The target is the thiamine import ATP-binding protein ThiQ: MLKLEDLQVAMDSGTLRADLALVPGRRVALVGPSGAGKSTLLDAIAGFRAVAGGRVTWQGRDLTHVPPQARPVSILFQDSNLFPHLTLERNLGLALHPDGRRPDAEARARIEGALRRVGLDGMAGRKPGTLSGGQQGRAALARVLLMARPVILLDEPFAALGPALKREMLDLVREVADSLAALVVMVTHDPRDAEGFAHEVVLVAEGKAQAPVAADAFFADPPRAFRDYVGVAG

The starting design is an 81-residue minibinder: EEEDEDEEEEDKIIKKILSQVKKKLEKYKKKGSSSKKSQIKLIKELQEIFIKNLHSSPKQMMWEMIGPQADKMGIKLRIER

Co-folded model of the target and the binder:
Amino acid sequence: MLKLEDLQVAMDSGTLRADLALVPGRRVALVGPSGAGKSTLLDAIAGFRAVAGGRVTWQGRDLTHVPPQARPVSILFQDSNLFPHLTLERNLGLALHPDGRRPDAEARARIEGALRRVGLDGMAGRKPGTLSGGQQGRAALARVLLMARPVILLDEPFAALGPALKREMLDLVREVADSLAALVVMVTHDPRDAEGFAHEVVLVAEGKAQAPVAADAFFADPPRAFRDYVGVAG
Amino acid sequence: EEEDEDEEEEDKIIKKILSQVKKKLEKYKKKGSSSKKSQIKLIKELQEIFIKNLHSSPKQMMWEMIGPQADKMGIKLRIER
Repeated sequence: MLKLEDLQVAMDSGTLRADLALVPGRRVALVGPSGAGKSTLLDAIAGFRAVAGGRVTWQGRDLTHVPPQARPVSILFQDSNLFPHLTLERNLGLALHPDGRRPDAEARARIEGALRRVGLDGMAGRKPGTLSGGQQGRAALARVLLMARPVILLDEPFAALGPALKREMLDLVREVADSLAALVVMVTHDPRDAEGFAHEVVLVAEGKAQAPVAADAFFADPPRAFRDYVGVAG
Repeated sequence: EEEDEDEEEEDKIIKKILSQVKKKLEKYKKKGSSSKKSQIKLIKELQEIFIKNLHSSPKQMMWEMIGPQADKMGIKLRIER
């Protein structure tokens, strides 16, 4: 399980608190108003932001002071976070060989397989600037495949895509996560992204990440704090 | 020849970043200090190397690339409160 044990994270607006557990293999959506701390919570789990108190644990291992590269976590950001001067092959090669050596034949086959799986077959030689935003998102997901970690964090993924293409990308994330038996934690500002994707929802509001609830139950009868910020029921 | 130049440019950029990372880690190790203040300064300097080359925050990728060198030098990098 991923456990946030009396976790406290400082923000400009105050302290975000979380005391909850997330189950491996499940897809969890963090929802709530802008500025509530959804991305801050992901950063704390990933190790990019120090916590003010409490602990982050995975399968009993305390991650709280573990640096990001040693955590069982991969993260897909709203931007692709790809190195613009490198081809996709070299960008993805750094996920396999972060010491910067060129991919050998085995690594190249793995990179090409990952690209094919995300719909970028034949594009290993392309640089990020030659790709659409959707294609850059697919390349970043190929990197997640190659990293093969049991916790996948998505920070407003595919926000620039139209609804049909975003659905297709979220379906691909589901397939990737299932093949890794991974816990997925997704931040989104569009609750429709969570419907049909997430097993559970965590509302982040009023300085707190609340206990996870089943997604179907959440959207059938959403809490007042959620209804107030989205302006509609469900 | 044109393909060779493109591959050489990729290697040059990666080697530049890793060389600058190595130099910062070597300076840190020579000082022999492992204070919280020294670690925070080192991490900020490492971030600057990547920001200059990526034009954005290299959150996860920076840590993936510095980790092997830090391990080789016996340098522990930690996220502190």

Nothing here is measured in a lab: every structure and every outcome is a computer prediction.

What happens with N53→I and Q60→W? Binder N53 grazes target H85, while Q60, in helix 3, hydrogen-bonds to the backbone of target V73 and I75 and rests against S74, I75 and M147.

The design underperforms the start in silico, so the start remains the reference, the best design so far. I53 still grazes target H85, and W60 meets target A95 and R143. Losing glutamine's bonds to the target strand is the likely cost, though neither replacement is tested alone.

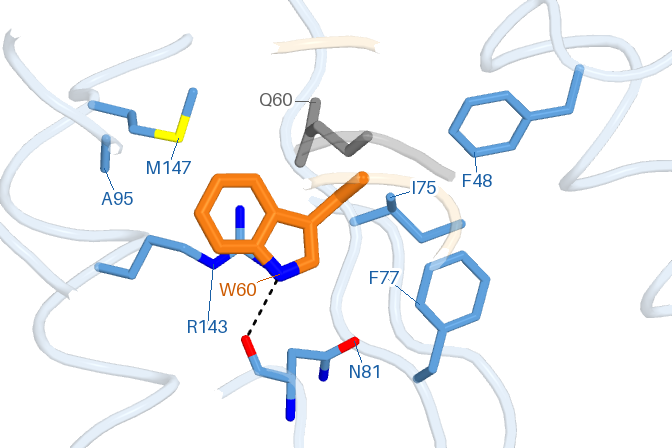
Q60→W, with the old side chain gray, the new one orange and target residues, including I75, A95 and R143, blue. Dashes in these pictures mark polar contacts in a single prediction; the text goes by what most predictions agree on, which may be fewer bonds.

Binder S56 sits in the loop between helices 2 and 3, with no lasting target contact. What does S56→R do?

It outperforms the reference in silico and is carried forward. R56 lies against target P84, and binder I14, F50 and L54 gain contacts with target L94, F83 and L86, respectively, although two other contacts lapse. The longer side chain probably helps settle this region.

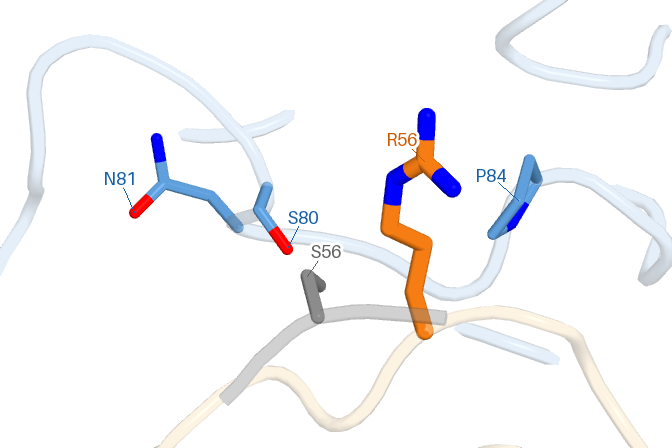
S56→R beside target S80, N81 and P84.

How does S57→G fare, given that this binder loop serine has no persistent target partner in the reference?

In silico, it underperforms and is dropped. Glycine finds no partner either, and binder L54 and M61 lose target L86 and L82, respectively. Added flexibility may unsettle the loop's neighbours.

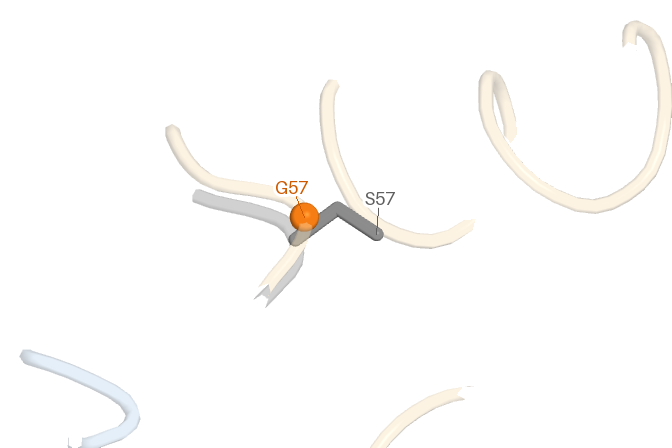
S57→G, with no target residue near enough to draw.

Binder D11, in helix 1, forms salt bridges with target R90 and R102, and binder M65, in helix 3, nestles against target F83, L94 and P98. What follows from D11→E with M65→V?

The pair underperforms by a wide margin in silico and is discarded. E11 keeps both bridges, whereas V65 only brushes target P98. Short, branched valine probably cannot fill methionine's hydrophobic site, but E11 may share the blame.

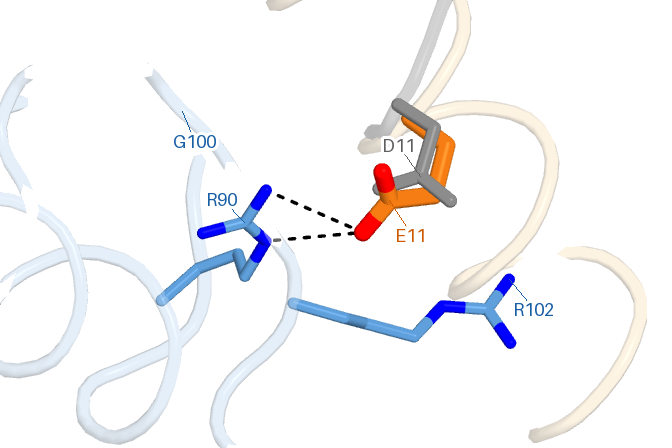
D11→E with target R90, G100 and R102.

What of P58→I, where the binder's loop proline fits against target S80, N81, L82 and F83?

This design falls far below the reference in silico and is set aside. The prediction cannot place the binder reliably, so there are no contacts to interpret. Proline's ring may be needed to hold the loop's shape.

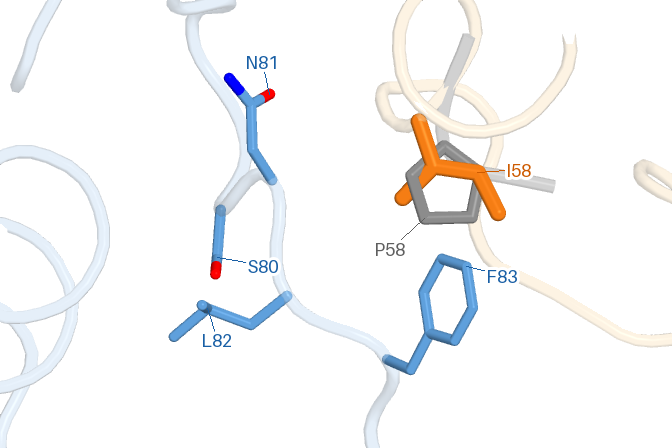
P58→I with target S80, N81, L82 and F83.

Binder E64 forms a salt bridge with target R149 and touches Q69, P98 and M147, while binder E80 skims target A50. How do E64→K and E80→K perform together?

They underperform heavily in silico, and the reference stands. K64 touches target A95 and M147 but brings a positive charge close to R149, while K80 still skims target A50. Turning attraction into repulsion is the likeliest cause, though the replacements are not separated.

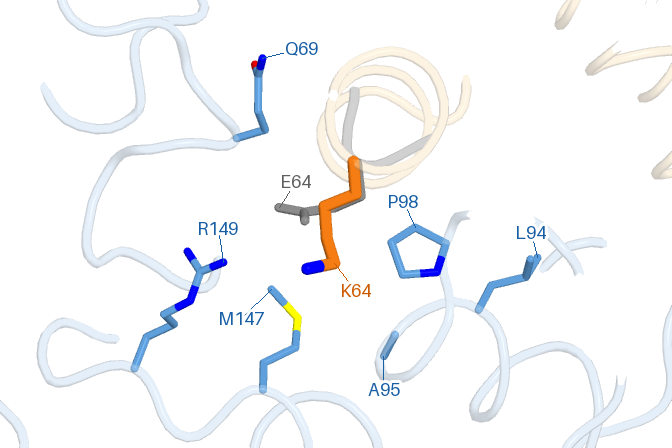
E64→K among target A95, P98, M147 and R149.

What does M65→L do at the binder's contact with target F83, L94 and P98?

Leucine underperforms in silico and is not kept. It reaches the same target residues, and only the contact of binder E64 with target P98 disappears, so the contacts explain little. Flexible, unbranched methionine may fit better than either leucine or valine.

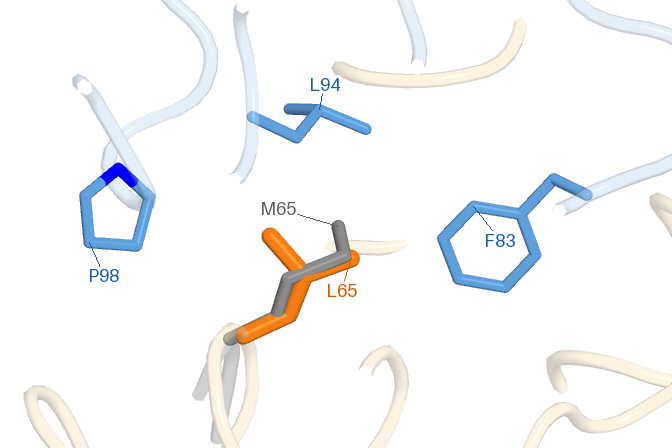
M65→L against target F83, L94 and P98.

Binder L54, in helix 2, leans on target F83 and L86, and binder M61, in helix 3, on target L82, F83, N91 and R143. What comes of L54→Y with M61→Q?

The reference stays, as this design underperforms in silico. Y54 hydrogen-bonds to the backbone of target F83 but leaves L86. Q61 hydrogen-bonds to target N81 but leaves L82 and F83. Taken together, the new polar bonds apparently fail to repay the lost hydrophobic packing.

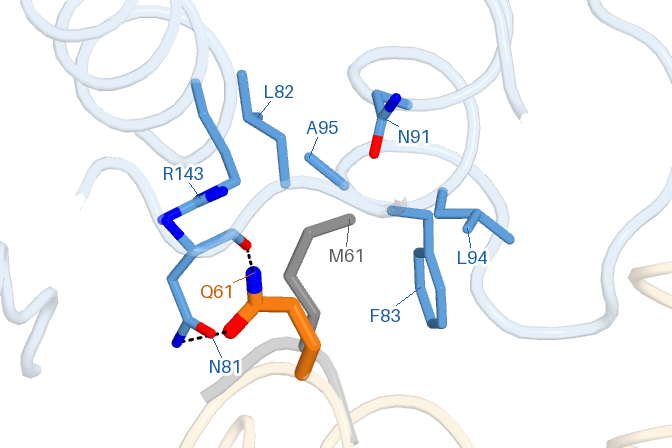
M61→Q with target N81, L82, F83 and R143.

What about E64→D with I79→G? Binder E64 pairs with target R149 and touches Q69, P98 and M147, while I79, in the binder's tail, rests on target F48.

The design outperforms in silico and becomes the reference, carrying both replacements alongside R56. D64 retains target P98 and the salt bridge to R149. G79 makes only glancing contacts, but binder E80 gains a backbone-to-backbone hydrogen bond with target F48. Glycine may let the tail lie closer while aspartate preserves the charge pair, though neither can be credited alone.

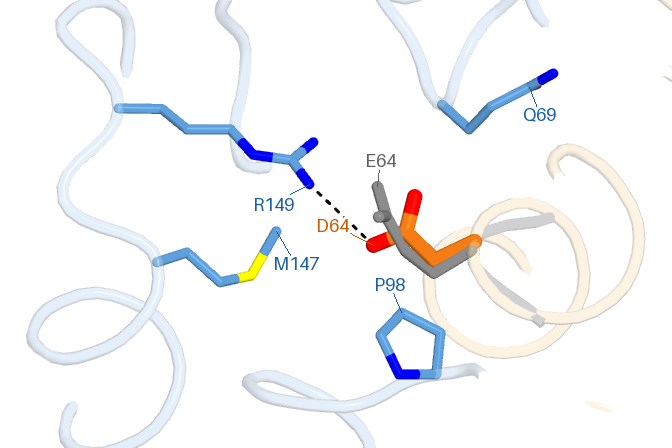
E64→D with target Q69, P98, M147 and R149.

Binder L54 contacts target F83 and L86, and binder K59 lies along target F48 and F77. How does L54→M with K59→Q compare?

It underperforms in silico, and neither replacement is retained. M54 keeps leucine's partners, but Q59 loses target F48. Lysine's longer hydrocarbon stem may span the aromatic rings better, although a poorer fit of M54 is also possible.

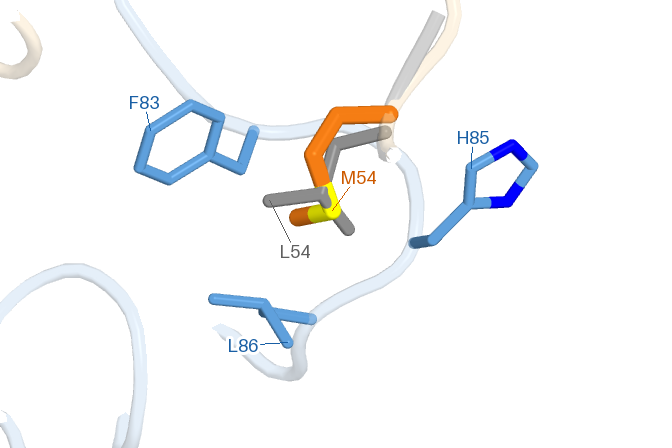
L54→M near target F83, H85 and L86.

Neither S57 nor R78, both in binder loops, holds a stable target contact. What is the effect of S57→G with R78→T?

In silico the pair underperforms severely, leaving the reference unchanged. G57 still has no partner and T78 just brushes target G47, while binder L54, R56 and M61 lose target L86, P84 and L82, respectively. A loosened loop would fit the earlier glycine design, but the share due to T78 is unclear.

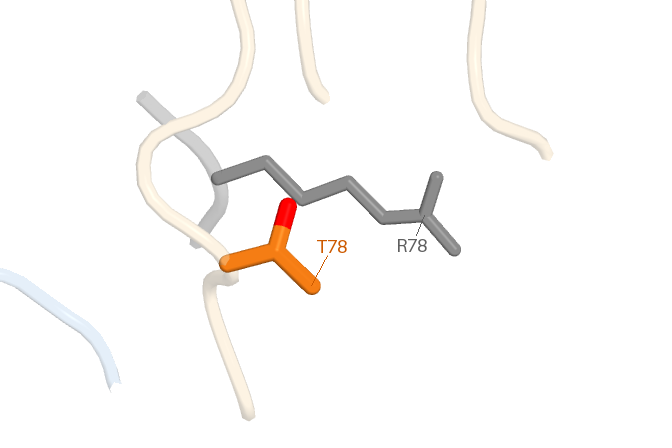
R78→T, with no target residue within drawing distance.

Binder E8, in helix 1, only grazes target R102. What does E8→I bring?

The design performs on a par with the reference in silico and is not adopted. I8 makes no lasting target contact, which suggests that this position contributes little to the interface.

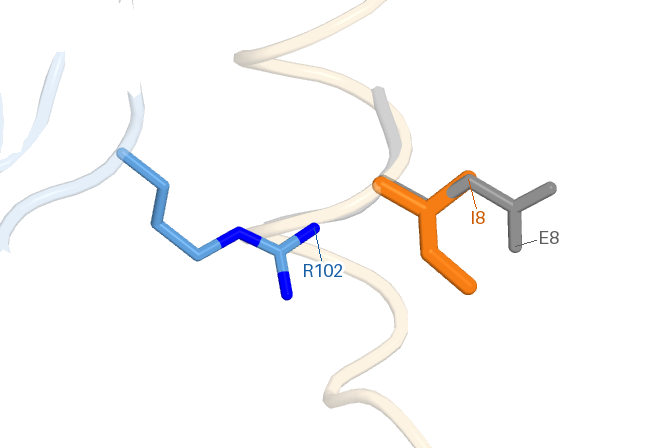
E8→I near target R102.

How does S57→G behave alone in the current reference, where binder S57 still lacks a regular target partner?

It underperforms in silico, so serine stays. G57 brushes target F83, and binder P58 loses target S80. Each design with this glycine sheds some nearby packing, which supports a role for serine in shaping the loop.

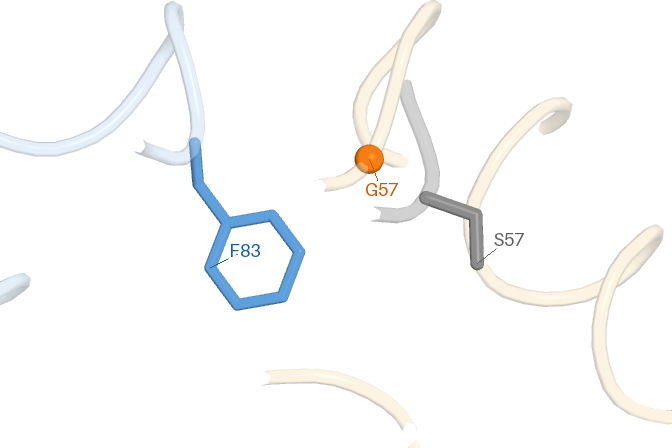
S57→G near target F83.

What results from E5→P and I51→K, at positions in binder helices 1 and 2 that have no sustained target contact?

The design comes out about level in silico, and the reference is kept. Neither new residue engages the target, though binder E7 gains packing against target R102. Proline is perhaps tolerated because it falls near the start of its helix.

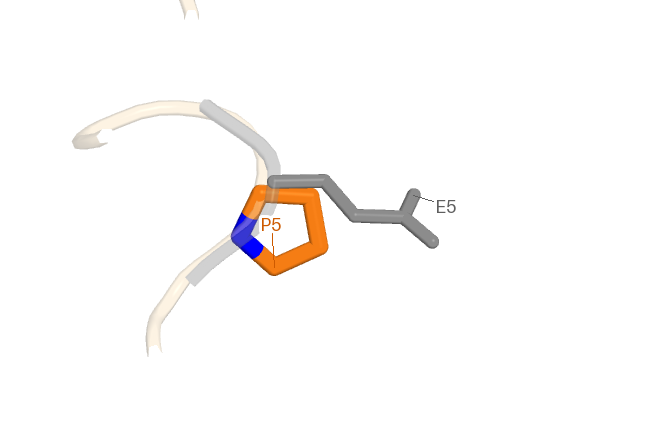
E5→P, with no target residue close enough to show.

Binder P58 sits against the target loop from S80 to F83. How does P58→T fare?

Threonine underperforms greatly in silico and is rejected. It adds a hydrogen bond to the backbone of target S80 but loses L82. Since hydrophobic isoleucine and polar threonine both do so poorly, proline's rigidity and ring shape probably matter most.

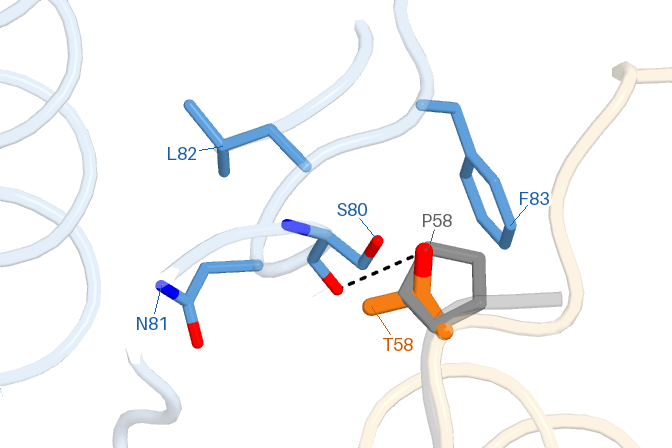
P58→T against target S80, N81, L82 and F83.

The best design overall carries S56→R, E64→D and I79→G, and outperforms the start in silico with a confidently predicted interface: EEEDEDEEEEDKIIKKILSQVKKKLEKYKKKGSSSKKSQIKLIKELQEIFIKNLHRSPKQMMWDMIGPQADKMGIKLRGER

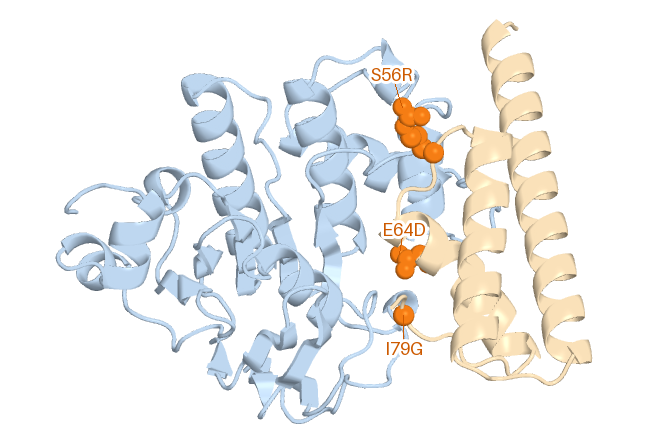
The whole final complex, with the target pale blue, the binder pale orange and side chains that differ from the start as orange spheres.

Against ThiQ, the predictions favor a binder that covers the hydrophobic surface around target L82, F83, L86, L94 and P98, using leucine at 54, proline at 58 and methionines at 61 and 65. In the binder's central loop, they favor serine at 57 and arginine at 56, which reaches target P84. Designs with paired replacements suggest glutamine at 60 for the target's strand backbone, lysine at 59 for target F48 and F77, and an acid at 64 facing target R149, with aspartate doing well alongside glycine at 79. Binder helix 1 adds acidic side chains, notably D11, opposite target R90 and R102.

The predictions disfavor glycine at binder position 57, branched side chains at 58 or 65 and, less certainly, a bulky aromatic at 60, a polar residue at 61 or a positive charge at 64. Across these designs, preserving loop shape and close packing appears to count for more than adding hydrogen bonds.